# Substitutions in an antibody Fv against 8-oxo-dGTP diphosphatase

The starting design was an antibody Fv modelled against a mostly helical patch of a bacterial 8-oxo-dGTP diphosphatase. All structures and effects described here were computed, and none was measured in an experiment.

Target sequence: MIAVTAAVILHDGKVLIAQRALDKKLAGKWEFPGGKIEPGETPEACLIREIQEELGVIIEVERFFTETEYHYDTESIKLLAYIARWIDGDFQLAAHSQIQWVTPSELVGYDFAPADVPIVKKLFLTPFPISIKKPSNH

Starting design: VH: EVTLKESGPALVKPTQTLTLTCTFSGFTLNSDVIGVGWIRQPPGKALEWLANINHNDKKYYNPSLKNRLTISKDTSKNQVVLTMTNMDPVDTATYYCARVLQRALDVWGQGTMVTVSS VL: DIQMTQSPSSLSASVGDRVTITCLASEDIIFLLAWYQQKPGKAPKLLIYAADDLESGVPSRFSGSGSGTDYTLTISSLQPEDFATYYCQQYYDRESTFGGGTKVEIK

Predicted complex (target, then binder):
């Protein structure tokens, strides 16, 4: 079972979603950006690294959000989703065709990769103003 | 404590316009995840969705009813109104209003039976 | 317009039986499916929302499962009060549709 991270990046009451490149597996599907955890790496460090590599921005990981398992024909993944905030940098897309900032209620209008659907469901059902409140100092 | 109640005529003649009022309490239309919907059920038959309205006056209608439907709200009275034109005997049904919460229908009214006959 | 094919249209079962009811959507509805119970002469009652989330106050013998196009309602041990008609509803599309219903009869 492969451990994979996903970042639920929050900014101004919206969530960042990213569209997979058209020449990749699941081309055109939407996802929460992240990647495989490397040996000796924490999930939080993995997310910070992967988001810098893929999107060119710096995030702060706030808390664990959810985990889910997805079973492909040849392998299974454990997807670890974390709440994060965009704190610095300008987006420069290295791995995705586009990004969007969307409200949680808008998420269900996007065609997500199957492994990300449980994250969409949890966000859609979460009473958001309380869960997304930003800390004001640090 | 959340309740909805349908009111309107029990008998309507063919070609007349039906007006139904849903009066609700225990909630307000104050969030983009809350709305009110109308559903009908002919005797012995399946449920049929008619229309929804949300807090920002966005309206959605069953496309098979060809613009016979109008939904509106009066938030000062906690009311939602459904109007259905050109009634026909096949429109004989129990009509329900229900709260839409994140698009599911989580609380229903008791329903009102509407018979269309001459 | 998303079509919902519900099966079976009716079934007979004994108290204590495990009962399953299925809904097939004509398109991927991801998880935006609800299950309702309706007893004769009464309004429908929400049982399950978001495919597998149990509405408050609904007995734990009810469960939902499925994703994509295929969804199932399960009653793990049928009780006399579960004698009713059950409906699925997709709400992925703003133009929502119901399944045709499944009448559960005790025998």
């Amino acid at each position: 079972m492969i451990a994979v991270t996903a970042a639920v990046i929050l900014h101004d009451g919206k969530v960042l979603i990213a569209q997979r490149a058209l020449d990749k597996k699941l081309a055109g599907k939407w996802e929460f950006p992240g990647g495989k955890i490397e040996p000796g790496e924490t999930p939080e460090a993995c997310l910070i690294r992967e988001i810098q590599e893929e999107l060119g921005v710096i995030i702060e990981v706030e808390r664990f959000f959810t985990e889910t398992e997805y079973h492909y024909d040849t392998e299974s993944i454990k997807l670890l989703a974390y709440i994060a905030r965009w704190i610095d940098g300008d987006f420069q897309l290295a791995a995705h065709s586009q990004i969007q900032w969307v409200t949680p209620s808008e998420l269900v209008g996007y065609d997500f990769a199957p492994a990300d659907v449980p994250i969409v469901k949890k966000l859609f059902l979460t009473p958001f103003p309380i869960s997304i409140k930003k800390p004001s100092n640090h | 404590e959340v309740t909805l109640k349908e009111s309107g005529p029990a008998l309507v003649k063919p070609t007349q316009t039906l007006t139904l009022t849903c009066t609700f309490s225990g909630f307000t239309l104050n969030s983009d995840v809350i709305g009110v919907g109308w559903i009908r059920q002919p005797p012995g038959k399946a449920l049929e969705w008619l229309a929804n309205i949300n807090h920002n006056d966005k309206k959605y209608y069953n496309p098979s009813l060809k613009n016979r439907l109008t939904i509106s709200k009066d938030t000062s009275k906690n009311q939602v109104v459904l109007t259905m034109t050109n009634m026909d005997p096949v429109d004989t049904a129990t009509y329900y209003c229900a709260r839409v919460l994140q698009r599911a229908l989580d609380v229903w009214g008791q329903g009102t039976m509407v018979t269309v006959s001459s | 317009d998303i079509q919902m094919t519900q099966s079976p249209s009716s079934l007979s079962a004994s108290v204590g039986d495990r009962v399953t009811i299925t809904c097939l959507a004509s398109e991927d509805i991801i998880f935006l499916l609800a299950w309702y119970q309706q007893k004769p002469g009464k309004a429908p009652k929400l049982l399950i929302y978001a495919a597998d989330d149990l509405e408050s106050g609904v007995p734990s013998r009810f469960s939902g499962s499925g994703s994509g196009t295929d969804y199932t309602l399960t009653i793990s041990s049928l009780q006399p009060e579960d004698f009713a008609t059950y409906y699925c509803q997709q709400y992925y599309d703003r133009e929502s549709t119901f399944g045709g219903g499944t009448k559960v009869e005790i025998k």

Numbering is sequential along each chain, and binder residues are marked VH or VL. The light chain supplied most of the interface. In CDR-L1, VL Phe31 lay against target Val117, Val120, Lys121 and Phe124, flanked by VL Ile30 on target Val108 and VL Leu32 on target Val108 and Phe124. VL Tyr49 and VL Ala50 rested on target Leu125. Target Lys121 formed a hydrogen bond with the VL Ala50 backbone and salt bridges with VL Asp52 and VL Asp53. From CDR-H3, VH Gln102 touched target Phe124 and Leu125 and hydrogen-bonded to the backbone of the former.

1. The first candidate carried VL D52Q, replacing a CDR-L2 aspartate that paired with target Lys121. It scored below the starting design, which remained the incumbent. The complex could not be modelled with confidence, so the cause is uncertain, but glutamine's extra methylene may have put its polar end out of position.

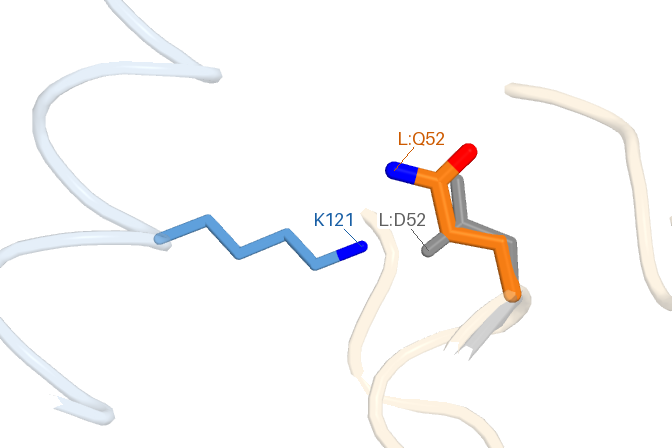
VL D52Q is overlaid on the earlier pose beside target Lys121, with the old side chain gray, the new one orange and the target blue. Throughout, dashed lines are the polar contacts of just the one model drawn; only those that persist from model to model count as bonds in the text.

2. VH L101Y changed a CDR-H3 leucine that had no consistent contact with the target. Predicted binding was far stronger, and this candidate became the incumbent. The tyrosine made no lasting contact either, but nearby VH Arg103 now lay against target Phe124. The benefit was probably indirect, with the ring favoring a loop conformation that presented the arginine.

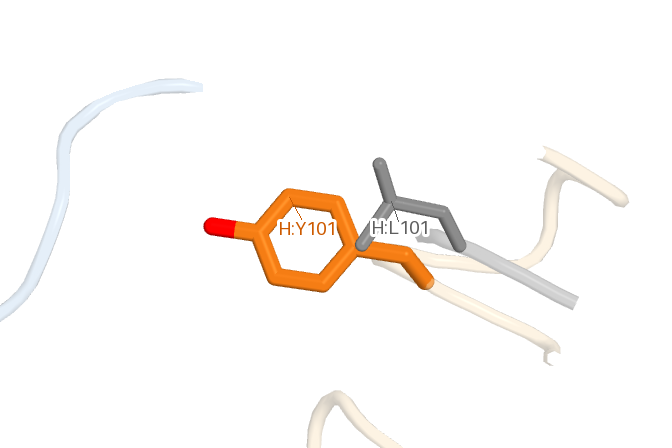
VH L101Y is shown with no target residue close enough to draw.

3. VL D52N exchanged the aspartate bridging to target Lys121 for its neutral counterpart. Predicted binding was essentially unchanged, and the incumbent stayed. The asparagine hydrogen-bonded to the same lysine. Set beside the glutamine result, obtained on an earlier background, this suggests that length mattered more here than charge.

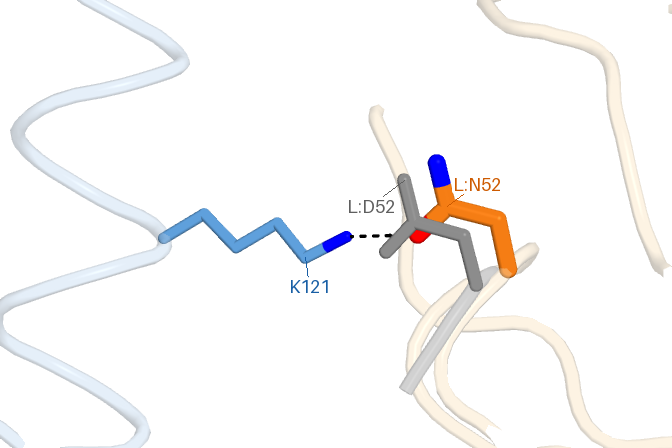
VL D52N is shown with target Lys121.

4. VL Y49M replaced the framework tyrosine resting on target Leu125. The substitution was predicted to impair binding and was dropped. Methionine still touched that leucine, as VL Asp53 now did, and VL Tyr91 reached target Phe124. However, VH Gln102 stopped packing against target Leu125, VH Arg103 left target Phe124, and VL Asp53 lost its salt bridge. The rigid ring may have organized its neighbors in a way that a flexible chain could not.

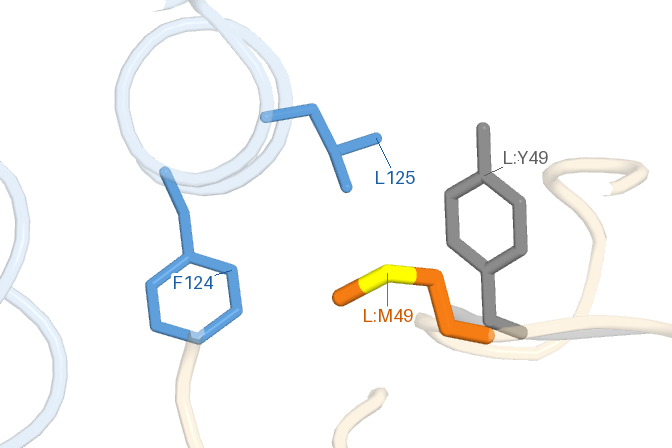
VL Y49M appears beside target Phe124 and Leu125.

5. In CDR-L3, VL Y91M altered a tyrosine without a stable target contact. The candidate scored about level with the incumbent and was not kept. Methionine also stayed off the target. VH Asp32 gained a hydrogen bond to target Thr103 and VL Phe31 reached target Val108, a reminder that added contacts need not strengthen predicted binding.

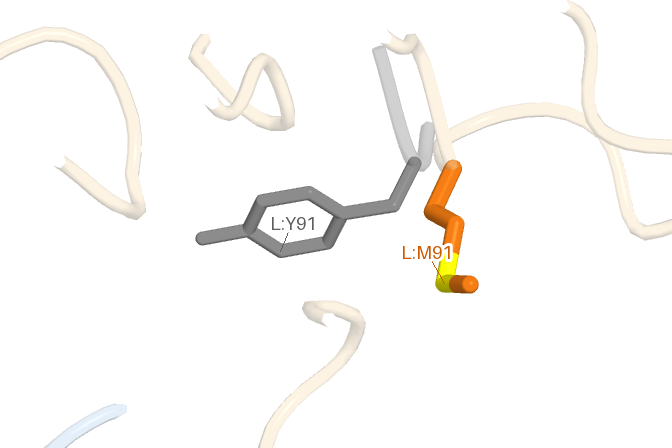
VL Y91M is shown without any target residue in drawing range.

6. VL E95S removed a CDR-L3 glutamate that did not steadily engage the target. Predicted binding hardly moved, so the glutamate was retained. Serine found no partner on the target either, which suggests that this charge mattered little.

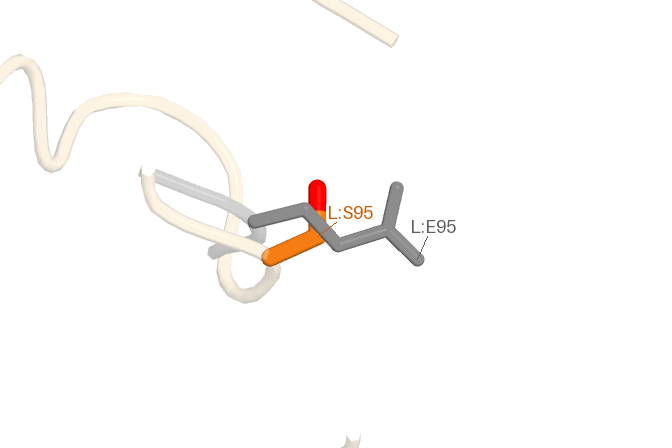
VL E95S is pictured with no target residue near enough to include.

7. VL Y92K put lysine in place of a CDR-L3 tyrosine that only grazed target Val108. This was predicted to improve binding, and the substitution joined VH L101Y in the incumbent. The lysine had no persistent target contact, so the contacts do not explain the gain.

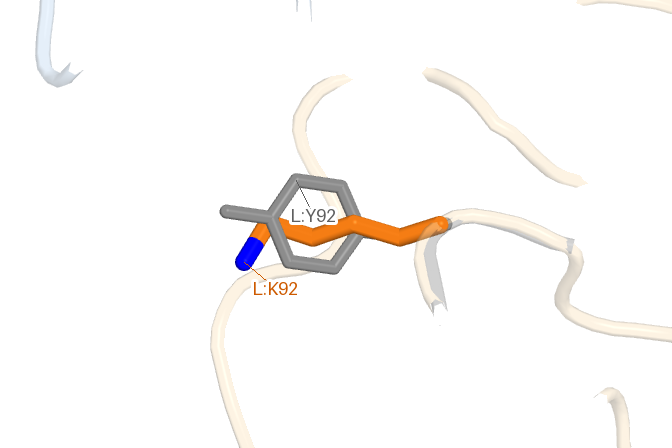
VL Y92K is shown with the old binder overlaid on the new pose and no target residue in range.

8. VL D53N neutralized the other CDR-L2 aspartate paired with target Lys121. The candidate scored above the incumbent and replaced it. Asparagine only brushed target Lys121 and Leu125. Elsewhere, VH Asp32 gained a hydrogen bond to target Thr103, while VH Gln102 lost one to the backbone of target Leu125. With VL Asp52 already serving the lysine, a second carboxylate may not have repaid the cost of shedding its water.

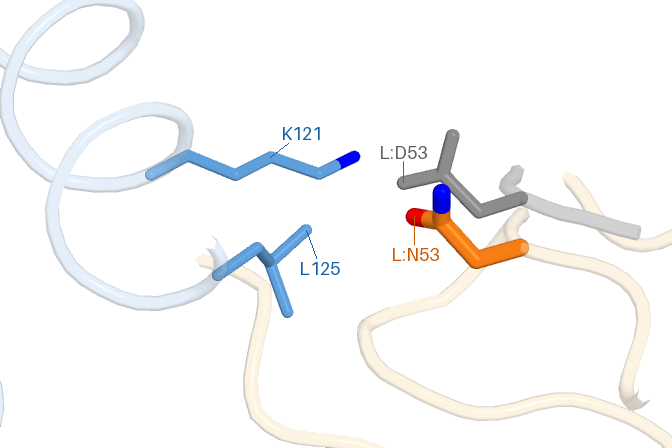
VL D53N appears with target Lys121 and Leu125.

9. VH R103S shortened the CDR-H3 arginine lying against target Phe124. Predicted binding was far weaker, and the arginine stayed. Serine scarcely reached the phenylalanine, and the binder shifted on the target. Arginine's long chain and flat guanidinium group can cover an aromatic ring, and losing that cover probably loosened the pose.

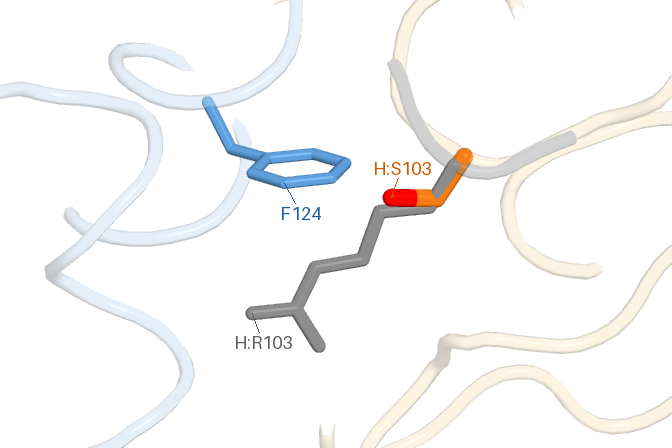
VH R103S is shown near target Phe124, with the old binder overlaid on the new pose.

10. VL F31Y added a hydroxyl to the ring seated among target Val117, Val120, Lys121 and Phe124. It was predicted to diminish binding sharply and was discarded. No reliable pose emerged. One plausible reading is that this largely nonpolar site offered the hydroxyl neither room nor a hydrogen-bond partner.

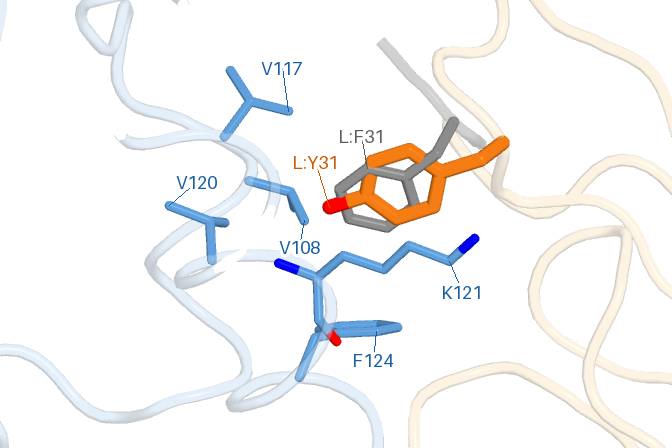
VL F31Y is drawn among target Val108, Val117, Val120, Lys121 and Phe124.

11. VL L32Y enlarged the leucine that touched target Val108 and Phe124. The candidate scored far below the incumbent, which stood. Its placement on the target was too uncertain to read contacts from, though a bulky ring may simply not have fitted the leucine's space.

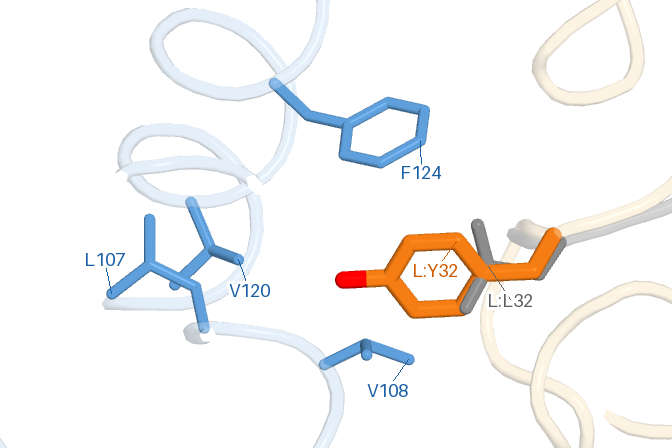
VL L32Y is shown with target Leu107, Val108, Val120 and Phe124.

12. VL F31L placed a smaller hydrophobic residue where phenylalanine met target Val117, Val120, Lys121 and Phe124. The substitution was predicted to impair binding severely and was not carried forward. The model gave no trustworthy pose. Since tyrosine also fared badly, the site seemed to need both the breadth of a ring and a nonpolar tip.

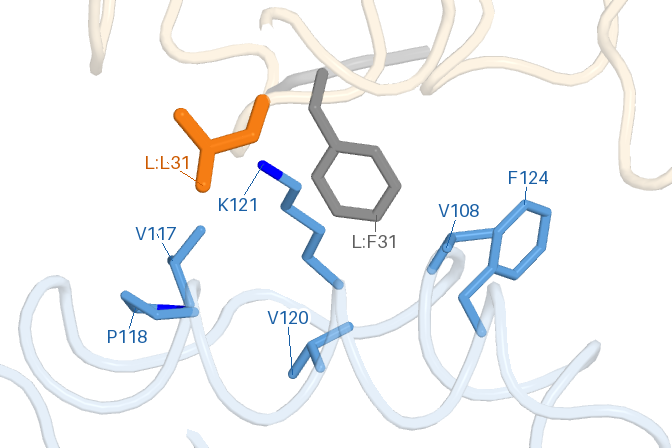
VL F31L is drawn among target Val108, Val117, Pro118, Val120, Lys121 and Phe124.

13. VH R103G removed the arginine side chain covering target Phe124. Predicted binding was much weaker, leaving the incumbent in place. Glycine made no stable contact and the binder moved, bringing VH Ile34 against target Pro135 and VH Tyr101 against target Lys134, with a hydrogen bond to that lysine's backbone. These contacts apparently could not replace the arginine's, and glycine may also have made the loop more flexible.

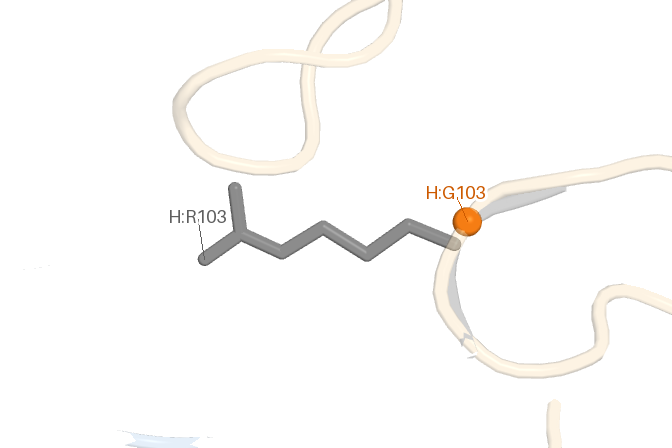
VH R103G is shown with the old binder superimposed on the new pose and no target residue close enough to draw.

14. VL Y49I introduced a branched aliphatic residue in place of the tyrosine on target Leu125. It scored below the incumbent and was set aside. Isoleucine kept the leucine contact, VL Asn53 settled against the same residue, and VL Tyr91 reached target Phe124. As with methionine, VH Arg103 lost target Phe124, supporting the idea that the tyrosine helped position CDR-H3.

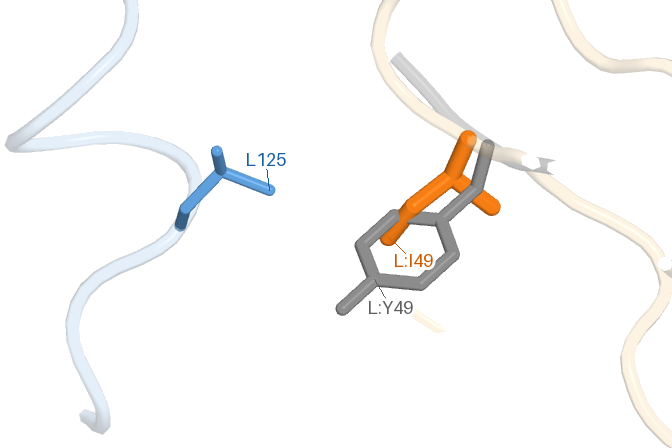
VL Y49I appears beside target Leu125.

15. VH R103Y swapped the arginine on target Phe124 for an aromatic residue. This was predicted to diminish binding greatly, and the incumbent was retained. Tyrosine still touched the phenylalanine and added a hydrogen bond to the backbone of target Ser105, while target Val108 lost VL Ile30 and gained VL Phe31. These changes do not readily explain so large a drop. Taken with serine and glycine, the result suggests that arginine's charge or shape mattered beyond simple contact.

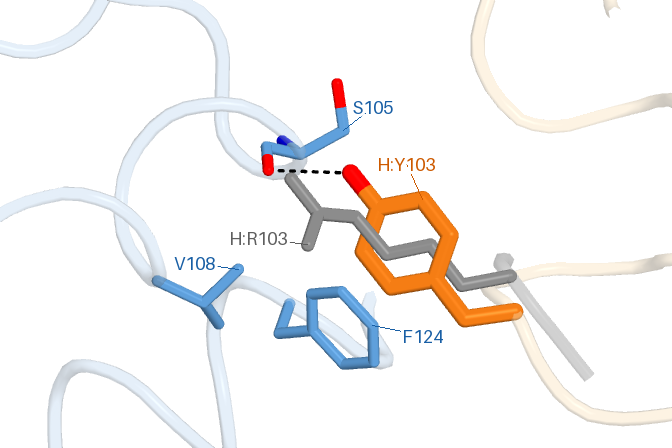
VH R103Y is shown with target Ser105, Val108 and Phe124.

The best design overall carried VH L101Y + VL Y92K + VL D53N. Its predicted binding was far stronger than that of the starting design, and its interface was modelled with confidence.

Final design: VH: EVTLKESGPALVKPTQTLTLTCTFSGFTLNSDVIGVGWIRQPPGKALEWLANINHNDKKYYNPSLKNRLTISKDTSKNQVVLTMTNMDPVDTATYYCARVYQRALDVWGQGTMVTVSS VL: DIQMTQSPSSLSASVGDRVTITCLASEDIIFLLAWYQQKPGKAPKLLIYAADNLESGVPSRFSGSGSGTDYTLTISSLQPEDFATYYCQQYKDRESTFGGGTKVEIK

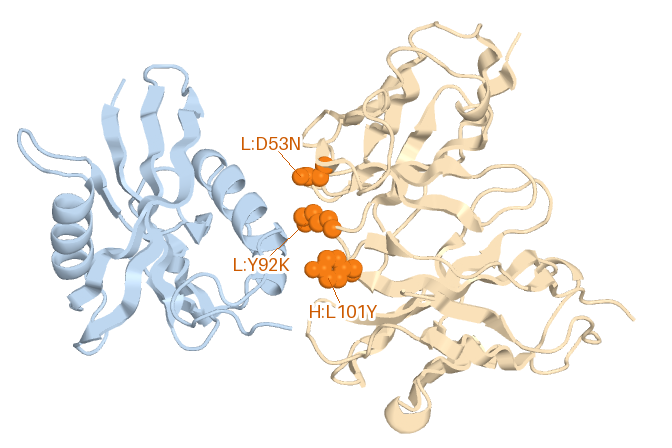
The whole final complex is shown with the target pale blue, the binder pale orange and the side chains that differ from the start as orange spheres.

The predictions favor a binder that covers the hydrophobic surface formed by target Val108, Val117, Val120, Phe124 and Leu125 with closely fitted side chains. Among the residues compared, that meant phenylalanine at VL 31, leucine at VL 32, tyrosine at VL 49 and arginine at VH 103. Tyrosine at VH 101 and lysine at VL 92 were favored without steadily touching the target. In the final model, VH Gln102 also hydrogen-bonded to the backbone of target Phe124, and VH Asp32 to target Thr103 and Ser105, although neither position was varied.

Around target Lys121, the predictions favor a short polar partner at VL 52, either aspartate or asparagine, and neutral asparagine over a second acid at VL 53. They argue against glutamine at VL 52 and against trading the VL 49 ring for an aliphatic chain. Most strongly, they disfavor adding a hydroxyl to VL Phe31 or shrinking it, placing a bulky ring at VL 32, and giving up VH Arg103.